The target is a DUF458 domain-containing protein.

Target sequence: MFILIFKDIKGNRIDPLLHTSSLLKIHPQLKIYIGSDSQNLGKKTVYCTVIAYRFGNKGVHYIFNKKSQLLITDIWNRLWHEAELSLDTAVWLNEKLKVKIEIDMDYNYDETHKSFKLISAAKGWANSLGYKVNIKPQIQVATRAADYNCK

Starting binder: MSELEKAFEQFSKATDKLKKILKGKEIDNKKLEEILDKTKIDIHELEDGDGYILEKDNFPFILEV

This is the structural model for those sequences.
């Protein structure tokens, strides 16, 4: 069973199902974005996954998971796991609440062949599950918060 | 969720003023500090300069500029 523990800035546990359903009752037009980021810190790789709630042009609220695991030195495996965390979260949340979710992926196009294949595979996977993917230069909101909280 | 709704309402009321100040080519730090003190909002700049993390009553928000 997949369960990430989400929390607010003070570290209080937030139930993402209850939190999301409560926000939708108050703001039925809000848009939901999920994204992840990672950082290697010493002997650990830290992942942060964000569920972000956009309220029109008034701003975005978010909750996040932060976890550490054994160091991943292969950058491509680390970046792929970011996509896995985001999509597992989106699938789980959508199965429970039937909400439209967009996926933010903080991958840049570059000239290397391997980077292009990663971007294409991750986007294709998310699209095949029915999620719109936002890749730079499209606006990123969940990955921005994930990067901030990953440090 | 009453606490989050209160925080969002106070954040939302400040949004237009904050965006106006933060979009300026030279940010008026005195006006910015006055609004942040009045609303009890903490602000942190995102690295790429496209936005800010705001904190109100333990709830995080992103302000896109």
């Amino acid at each position: 069973m997949f369960i990430l523990i989400f929390k607010d800035i003070k570290g209080n546990r937030i139930d993402p199902l209850l939190h999301t359903s409560s926000l939708l009752k108050i703001h039925p037009q809000l848009k939901i974005y999920i994204g992840s980021d990672s950082q290697n810190l010493g002997k650990k790789t830290v992942y942060c996954t964000v569920i972000a709630y956009r309220f029109g042009n008034k701003g975005v609220h978010y909750i996040f998971n932060k976890k550490s695991q054994l160091l991943i030195t292969d950058i491509w495996n680390r970046l792929w796991h970011e996509a896995e965390l985001s999509l597992d979260t989106a699938v789980w949340l959508n199965e429970k609440l039937k909400v439209k979710i967009e996926i933010d992926m903080d991958y840049n196009y570059d000239e290397t062949h391997k980077s292009f294949k990663l971007i294409s595979a991750a986007k294709g996977w998310a699209n095949s599950l029915g999620y719109k993917v936002n890749i730079k230069p499209q606006i990123q909101v969940a990955t921005r918060a994930a990067d901030y909280n990953c440090k | 969720m009453s606490e989050l709704e209160k925080a969002f309402e106070q954040f939302s009321k400040a949004t237009d003023k904050l965006k106006k100040i933060l979009k300026g080519k030279e940010i008026d730090n005195k006006k910015l500090e006055e609004i942040l003190d009045k609303t009890k909002i903490d602000i942190h700049e995102l690295e790429d300069g496209d936005g800010y993390i705001l904190e109100k009553d333990n709830f995080p928000f992103i302000l896109e500029v």

All structures and effects on binding described here are computed, not measured, and may be mistaken.

## Mutant 1: F61Y

The starting binder is the first reference. Its F61, on strand 3, rests against target V60 and H61. Changing it to tyrosine is predicted to be deleterious. No reliable complex emerges, perhaps because the added hydroxyl is hard to accommodate there.

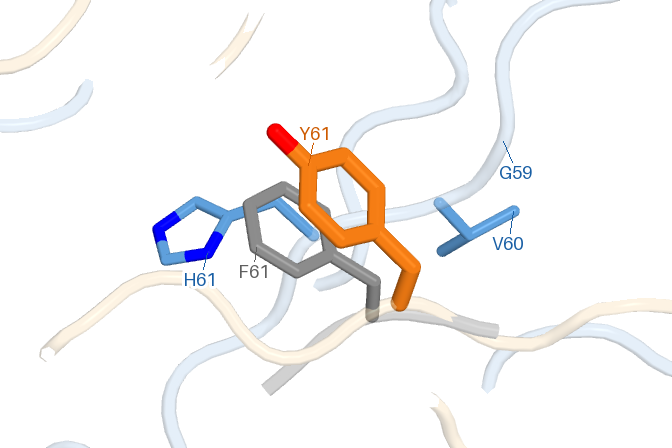
F61Y near target G59, V60 and H61, with the old side chain gray, the new one orange and target residues blue. Each close-up shows one of several predicted models, with close polar atoms joined by dashes; the discussion ignores those that don't recur across predictions.

## Mutant 2: P60I

Binder P60, in the loop before strand 3, touches target I9 and Y62, and its backbone hydrogen-bonds to H61. Isoleucine is predicted to be neutral, so the reference stays. The binder shifts: I60 meets target V60 and Y62 and pairs with the V60 backbone, while helix 1 loses hydrogen bonds to target N57 and K58. Gains and losses may cancel.

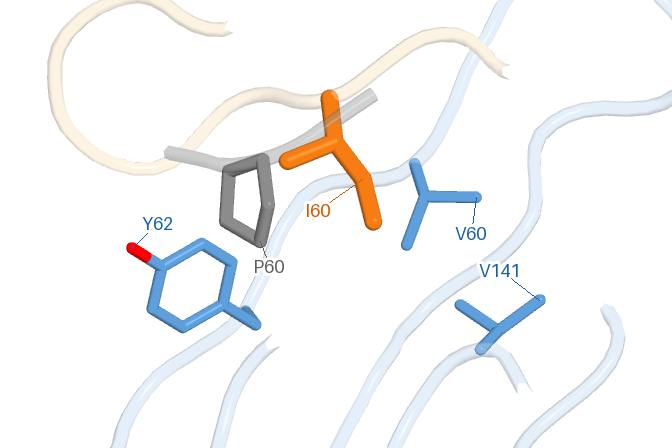
P60I with target V60, Y62 and V141, the old binder overlaid on the new pose.

## Mutant 3: K19Y

K19, on binder helix 1, hydrogen-bonds to the backbone of target N57. Tyrosine here is expected to reduce affinity. The mutant cannot be placed with confidence; a stiff ring may be unable to reproduce the flexible lysine's bond.

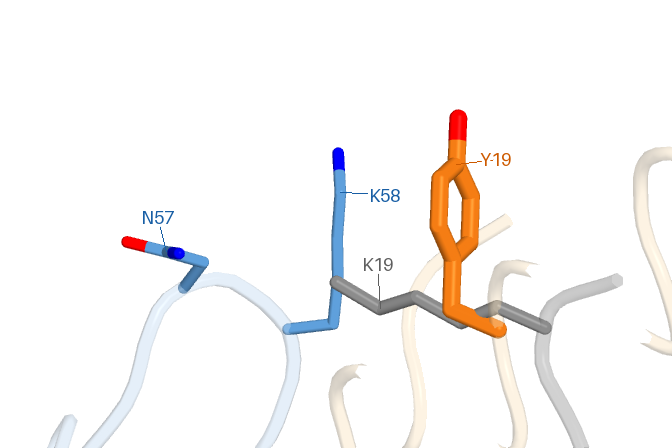
K19Y beside target N57 and K58.

## Mutant 4: N58Q

Binder loop residue N58 touches and hydrogen-bonds to target K10. Lengthening it to glutamine is strongly favored by the calculation, and this mutant becomes the reference. Q58 lies against target D8 and K10 and forms a backbone-to-backbone hydrogen bond with I9, while binder D50 gains contact with target R144. The extra methylene plausibly lets the loop settle where the backbones can pair.

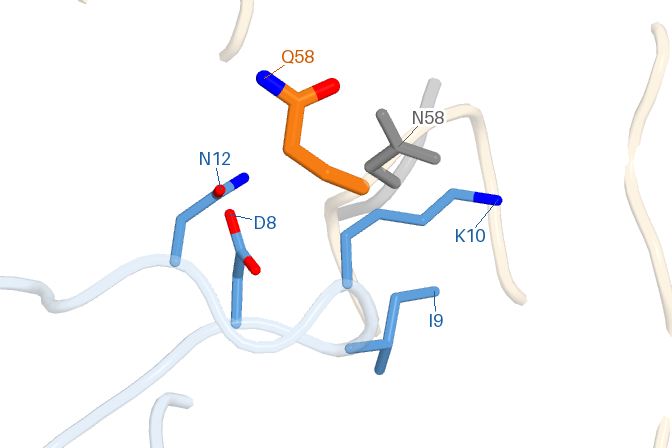
N58Q among target D8, I9, K10 and N12.

## Mutant 5: P60N

In the reference, P60 sits against target I9 and Y62, with backbone bonds to H61 and Y62. Asparagine is predicted to be damaging. It keeps those neighbors and adds side-chain hydrogen bonds, but binder Q58 loses its bond to target I9. A polar, more flexible residue probably suits this hydrophobic spot less well.

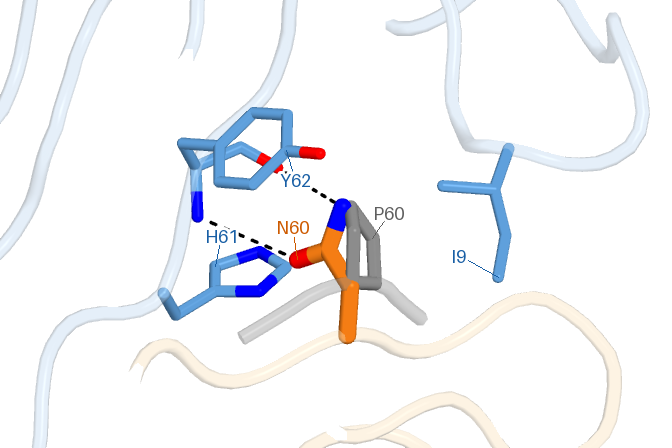
P60N against target I9, H61 and Y62.

## Mutant 6: F61P

Proline replaces binder F61, whose ring contacts target V60 and H61. The calculation strongly disfavors this and finds no dependable binding mode. Proline removes the aromatic ring and a backbone NH, and may distort strand 3 just where binder I62 pairs with target V60.

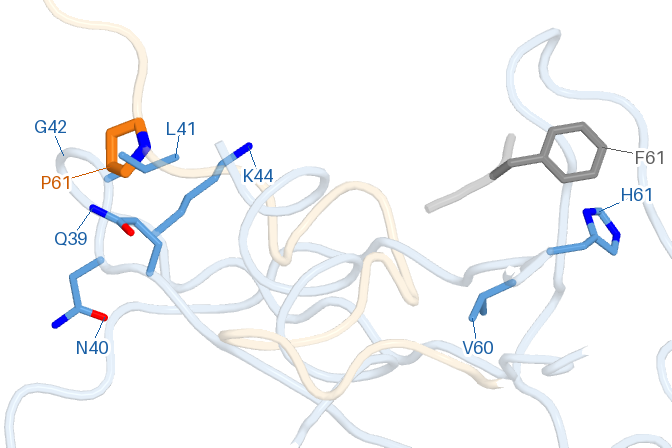
F61P overlaid on the earlier pose, with target residues including Q39, L41, V60 and H61.

## Mutant 7: F11H+T15H+D50R

On binder helix 1, F11 touches target G59 and T15 hydrogen-bonds to the target K58 backbone. Binder loop residue D50 forms a salt bridge with target R144. Together, the changes are expected to enhance affinity, and all are carried forward.

H11 and H15 bond to the backbones of target K58 and G59, respectively, and R50 uses its backbone to bond to R144. Binder D48 now supplies the salt bridge to R144, and Q58 trades contact with target K10 for a hydrogen bond to D8. Histidine's polar ring may suit the exposed target backbone, but no single change can be credited.

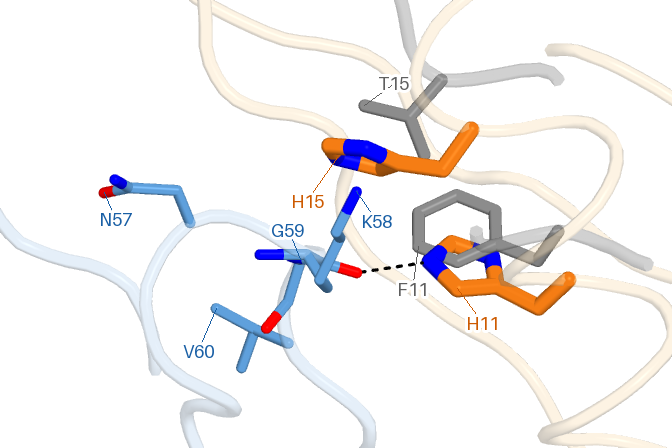
F11H+T15H alongside target N57, K58, G59 and V60.

## Mutant 8: E55R

E55, on binder strand 2, contacts target I9 and hydrogen-bonds to Y148. Reversing its charge is predicted to be highly deleterious. The placement becomes uncertain, possibly because arginine is bulkier and cannot accept a hydrogen bond from the tyrosine.

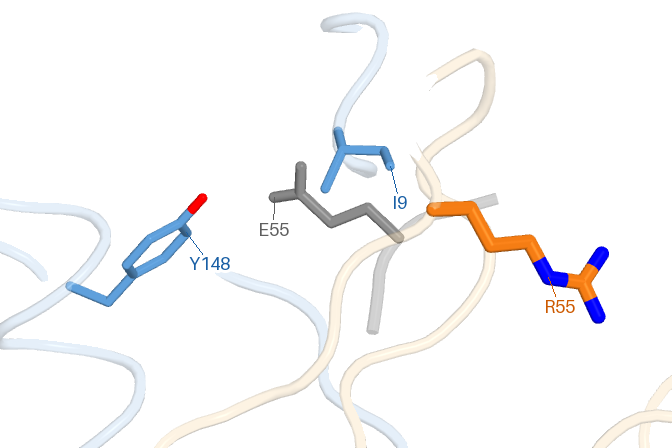
E55R superimposed on the earlier pose, near target I9 and Y148.

## Mutant 9: P60N

Asparagine again replaces binder P60 against target I9 and Y62, now in the updated reference. It is expected to reduce affinity sharply. N60 adds hydrogen bonds to target H61 and Y62, but binder Q58 loses its bonds to target D8 and I9, and binder E55 its bond to target Y148. Local gains seem to come at the expense of the surrounding loop.

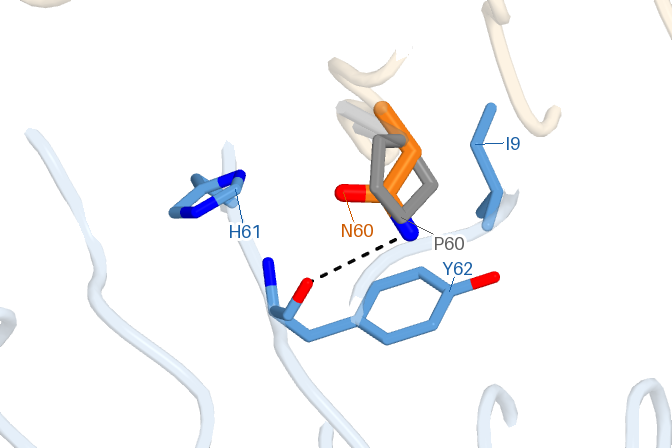
P60N with target I9, H61 and Y62.

## Mutant 10: K56M

Binder loop residue K56 only grazes target I9. Methionine is predicted to be very damaging. M56 makes no lasting target contact, binder Q58 loses its bond to target D8, and binder I62 parts from target V141. The effect may be indirect, as these losses hardly explain its size.

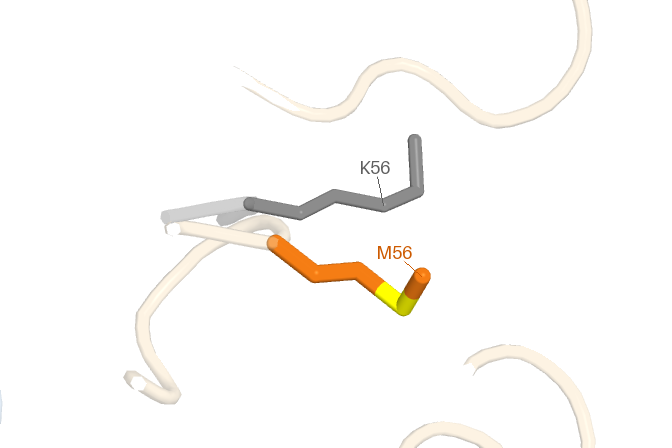
K56M, with no target residue near enough to show.

## Mutant 11: P60F

Phenylalanine takes the place of binder P60, next to target I9 and Y62. The change is heavily disfavored by the calculation. No convincing complex forms; since isoleucine is tolerated in the starting binder, the ring's bulk is a likelier cause than its hydrophobicity.

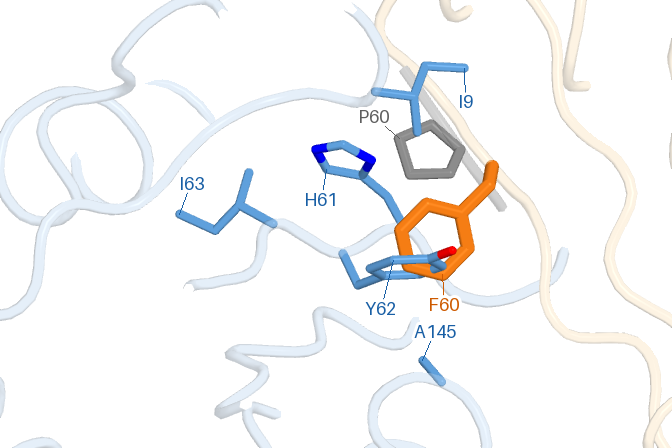
P60F overlaid on the earlier pose, among target I9, H61, Y62, I63 and A145.

## Mutant 12: Q10H+H44N+P60N

Binder Q10 has no stable target partner, H44 on strand 1 touches and hydrogen-bonds to target Y148, and P60 contacts target I9 and Y62. The combination is predicted to be severely deleterious. It yields no trustworthy pose. P60N alone is very costly in this reference, so the other changes cannot be judged from this mutant.

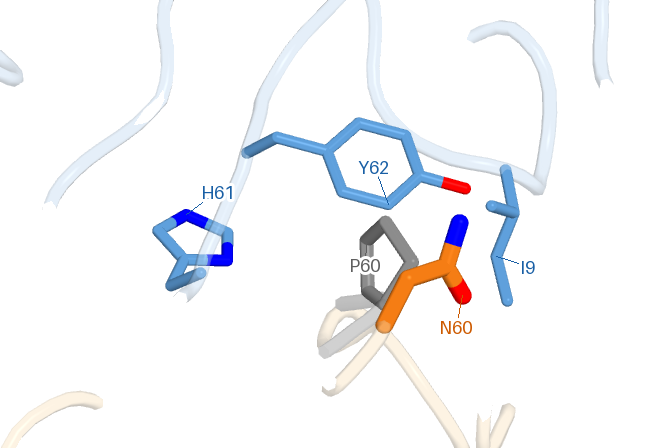
P60N superimposed on the earlier pose, with target I9, H61 and Y62.

## Mutant 13: F8V

F8, on binder helix 1, leans on target H27 and F55. Valine is predicted to be advantageous and joins the reference. V8 retains only the F55 contact. A compact hydrophobic group may fit more comfortably, though the contacts alone do not explain the gain.

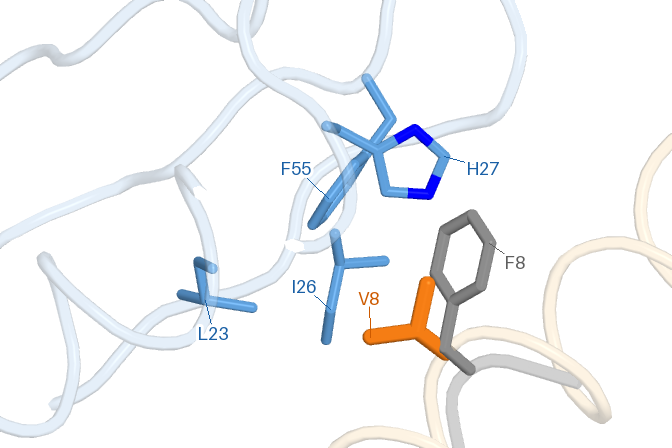
F8V facing target L23, I26, H27 and F55.

## Mutant 14: K13R

K13, also on binder helix 1, makes no persistent contact with the target. Arginine is predicted to be tolerated without benefit, leaving the reference unchanged. R13 is likewise unengaged, and keeping the charge presumably disturbs little.

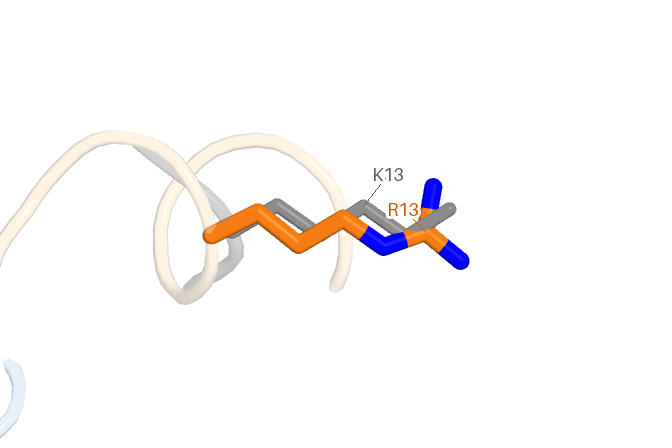
K13R, with no target residue close enough to draw.

## Mutant 15: K17M+G24A+P60N

Binder K17, in helix 1, and G24, in a loop, have no regular target partners, while P60 lies against target I9 and Y62. These changes are expected to reduce affinity greatly. M17 and A24 remain unengaged, N60 adds a hydrogen bond to target Y62, and binder F59 loses contact with target H19. P60N is the natural suspect given its earlier results, but it is not isolated here.

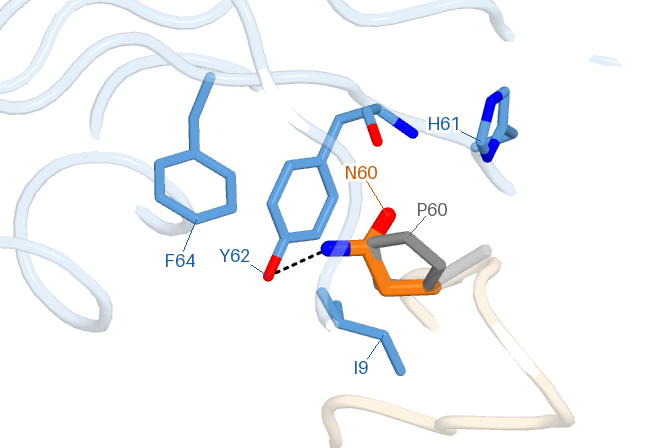
P60N near target I9, H61, Y62 and F64.

## Mutant 16: H44N

Binder H44, which rests against target Y148, now changes alone. Asparagine is predicted to be highly damaging. The binder's position is left unresolved, suggesting that a small amide cannot replace the contact between the rings.

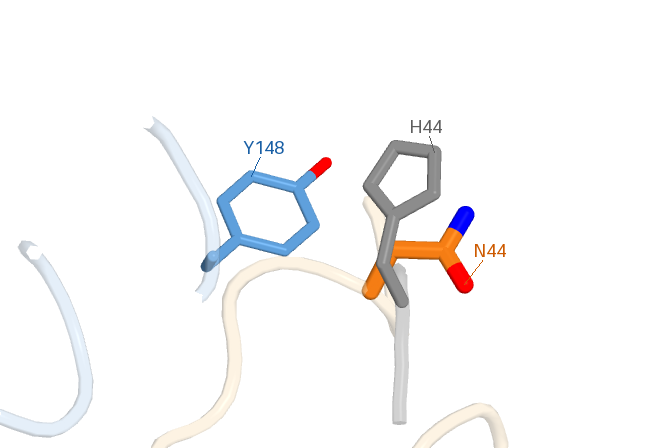
H44N overlaid on the earlier pose, beside target Y148.

## The resulting design

The best design is mutant 13, which carries F8V+F11H+T15H+D50R+N58Q and is strongly favored over the start by the calculation.

Final binder: MSELEKAVEQHSKAHDKLKKILKGKEIDNKKLEEILDKTKIDIHELEDGRGYILEKDQFPFILEV

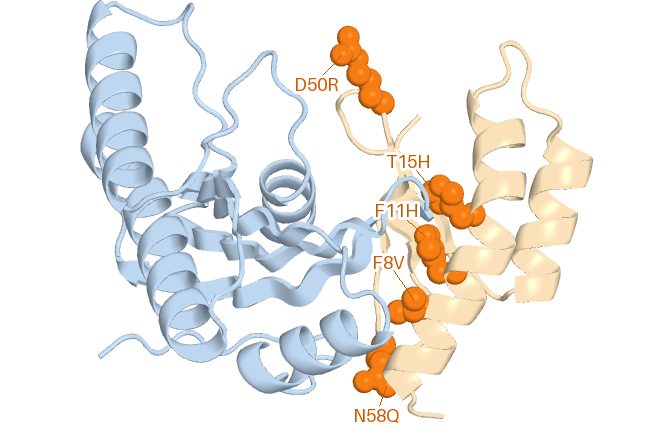
The final complex, with the target pale blue, the binder pale orange and side chains that differ from the start as orange spheres.

## What the target wants

The predictions favor an interface built around binder positions 58 to 62, whose backbone pairs with target I9, Y62 and V60. They prefer glutamine at 58, the clearest single gain, with proline at 60 and phenylalanine at 61. Isoleucine at 60 is tolerated in the starting binder, with a shifted pose.

Near target Y148 and I9, the calculation favors a histidine ring at binder position 44 and glutamate at 55. On helix 1, it prefers a small hydrophobic residue at 8 against target F55. Histidines at 11 and 15, bonding to the target backbone around K58, are supported only as a set with R50. Binder E47, D48 and E64 form modelled salt bridges with target K151, R144 and R54, respectively, but their importance is untested.

The predictions argue against asparagine or phenylalanine at binder position 60, tyrosine or proline at 61, asparagine at 44 and arginine at 55. They also favor keeping lysine over tyrosine at 19 and over methionine at 56, even though K56 scarcely reaches the target.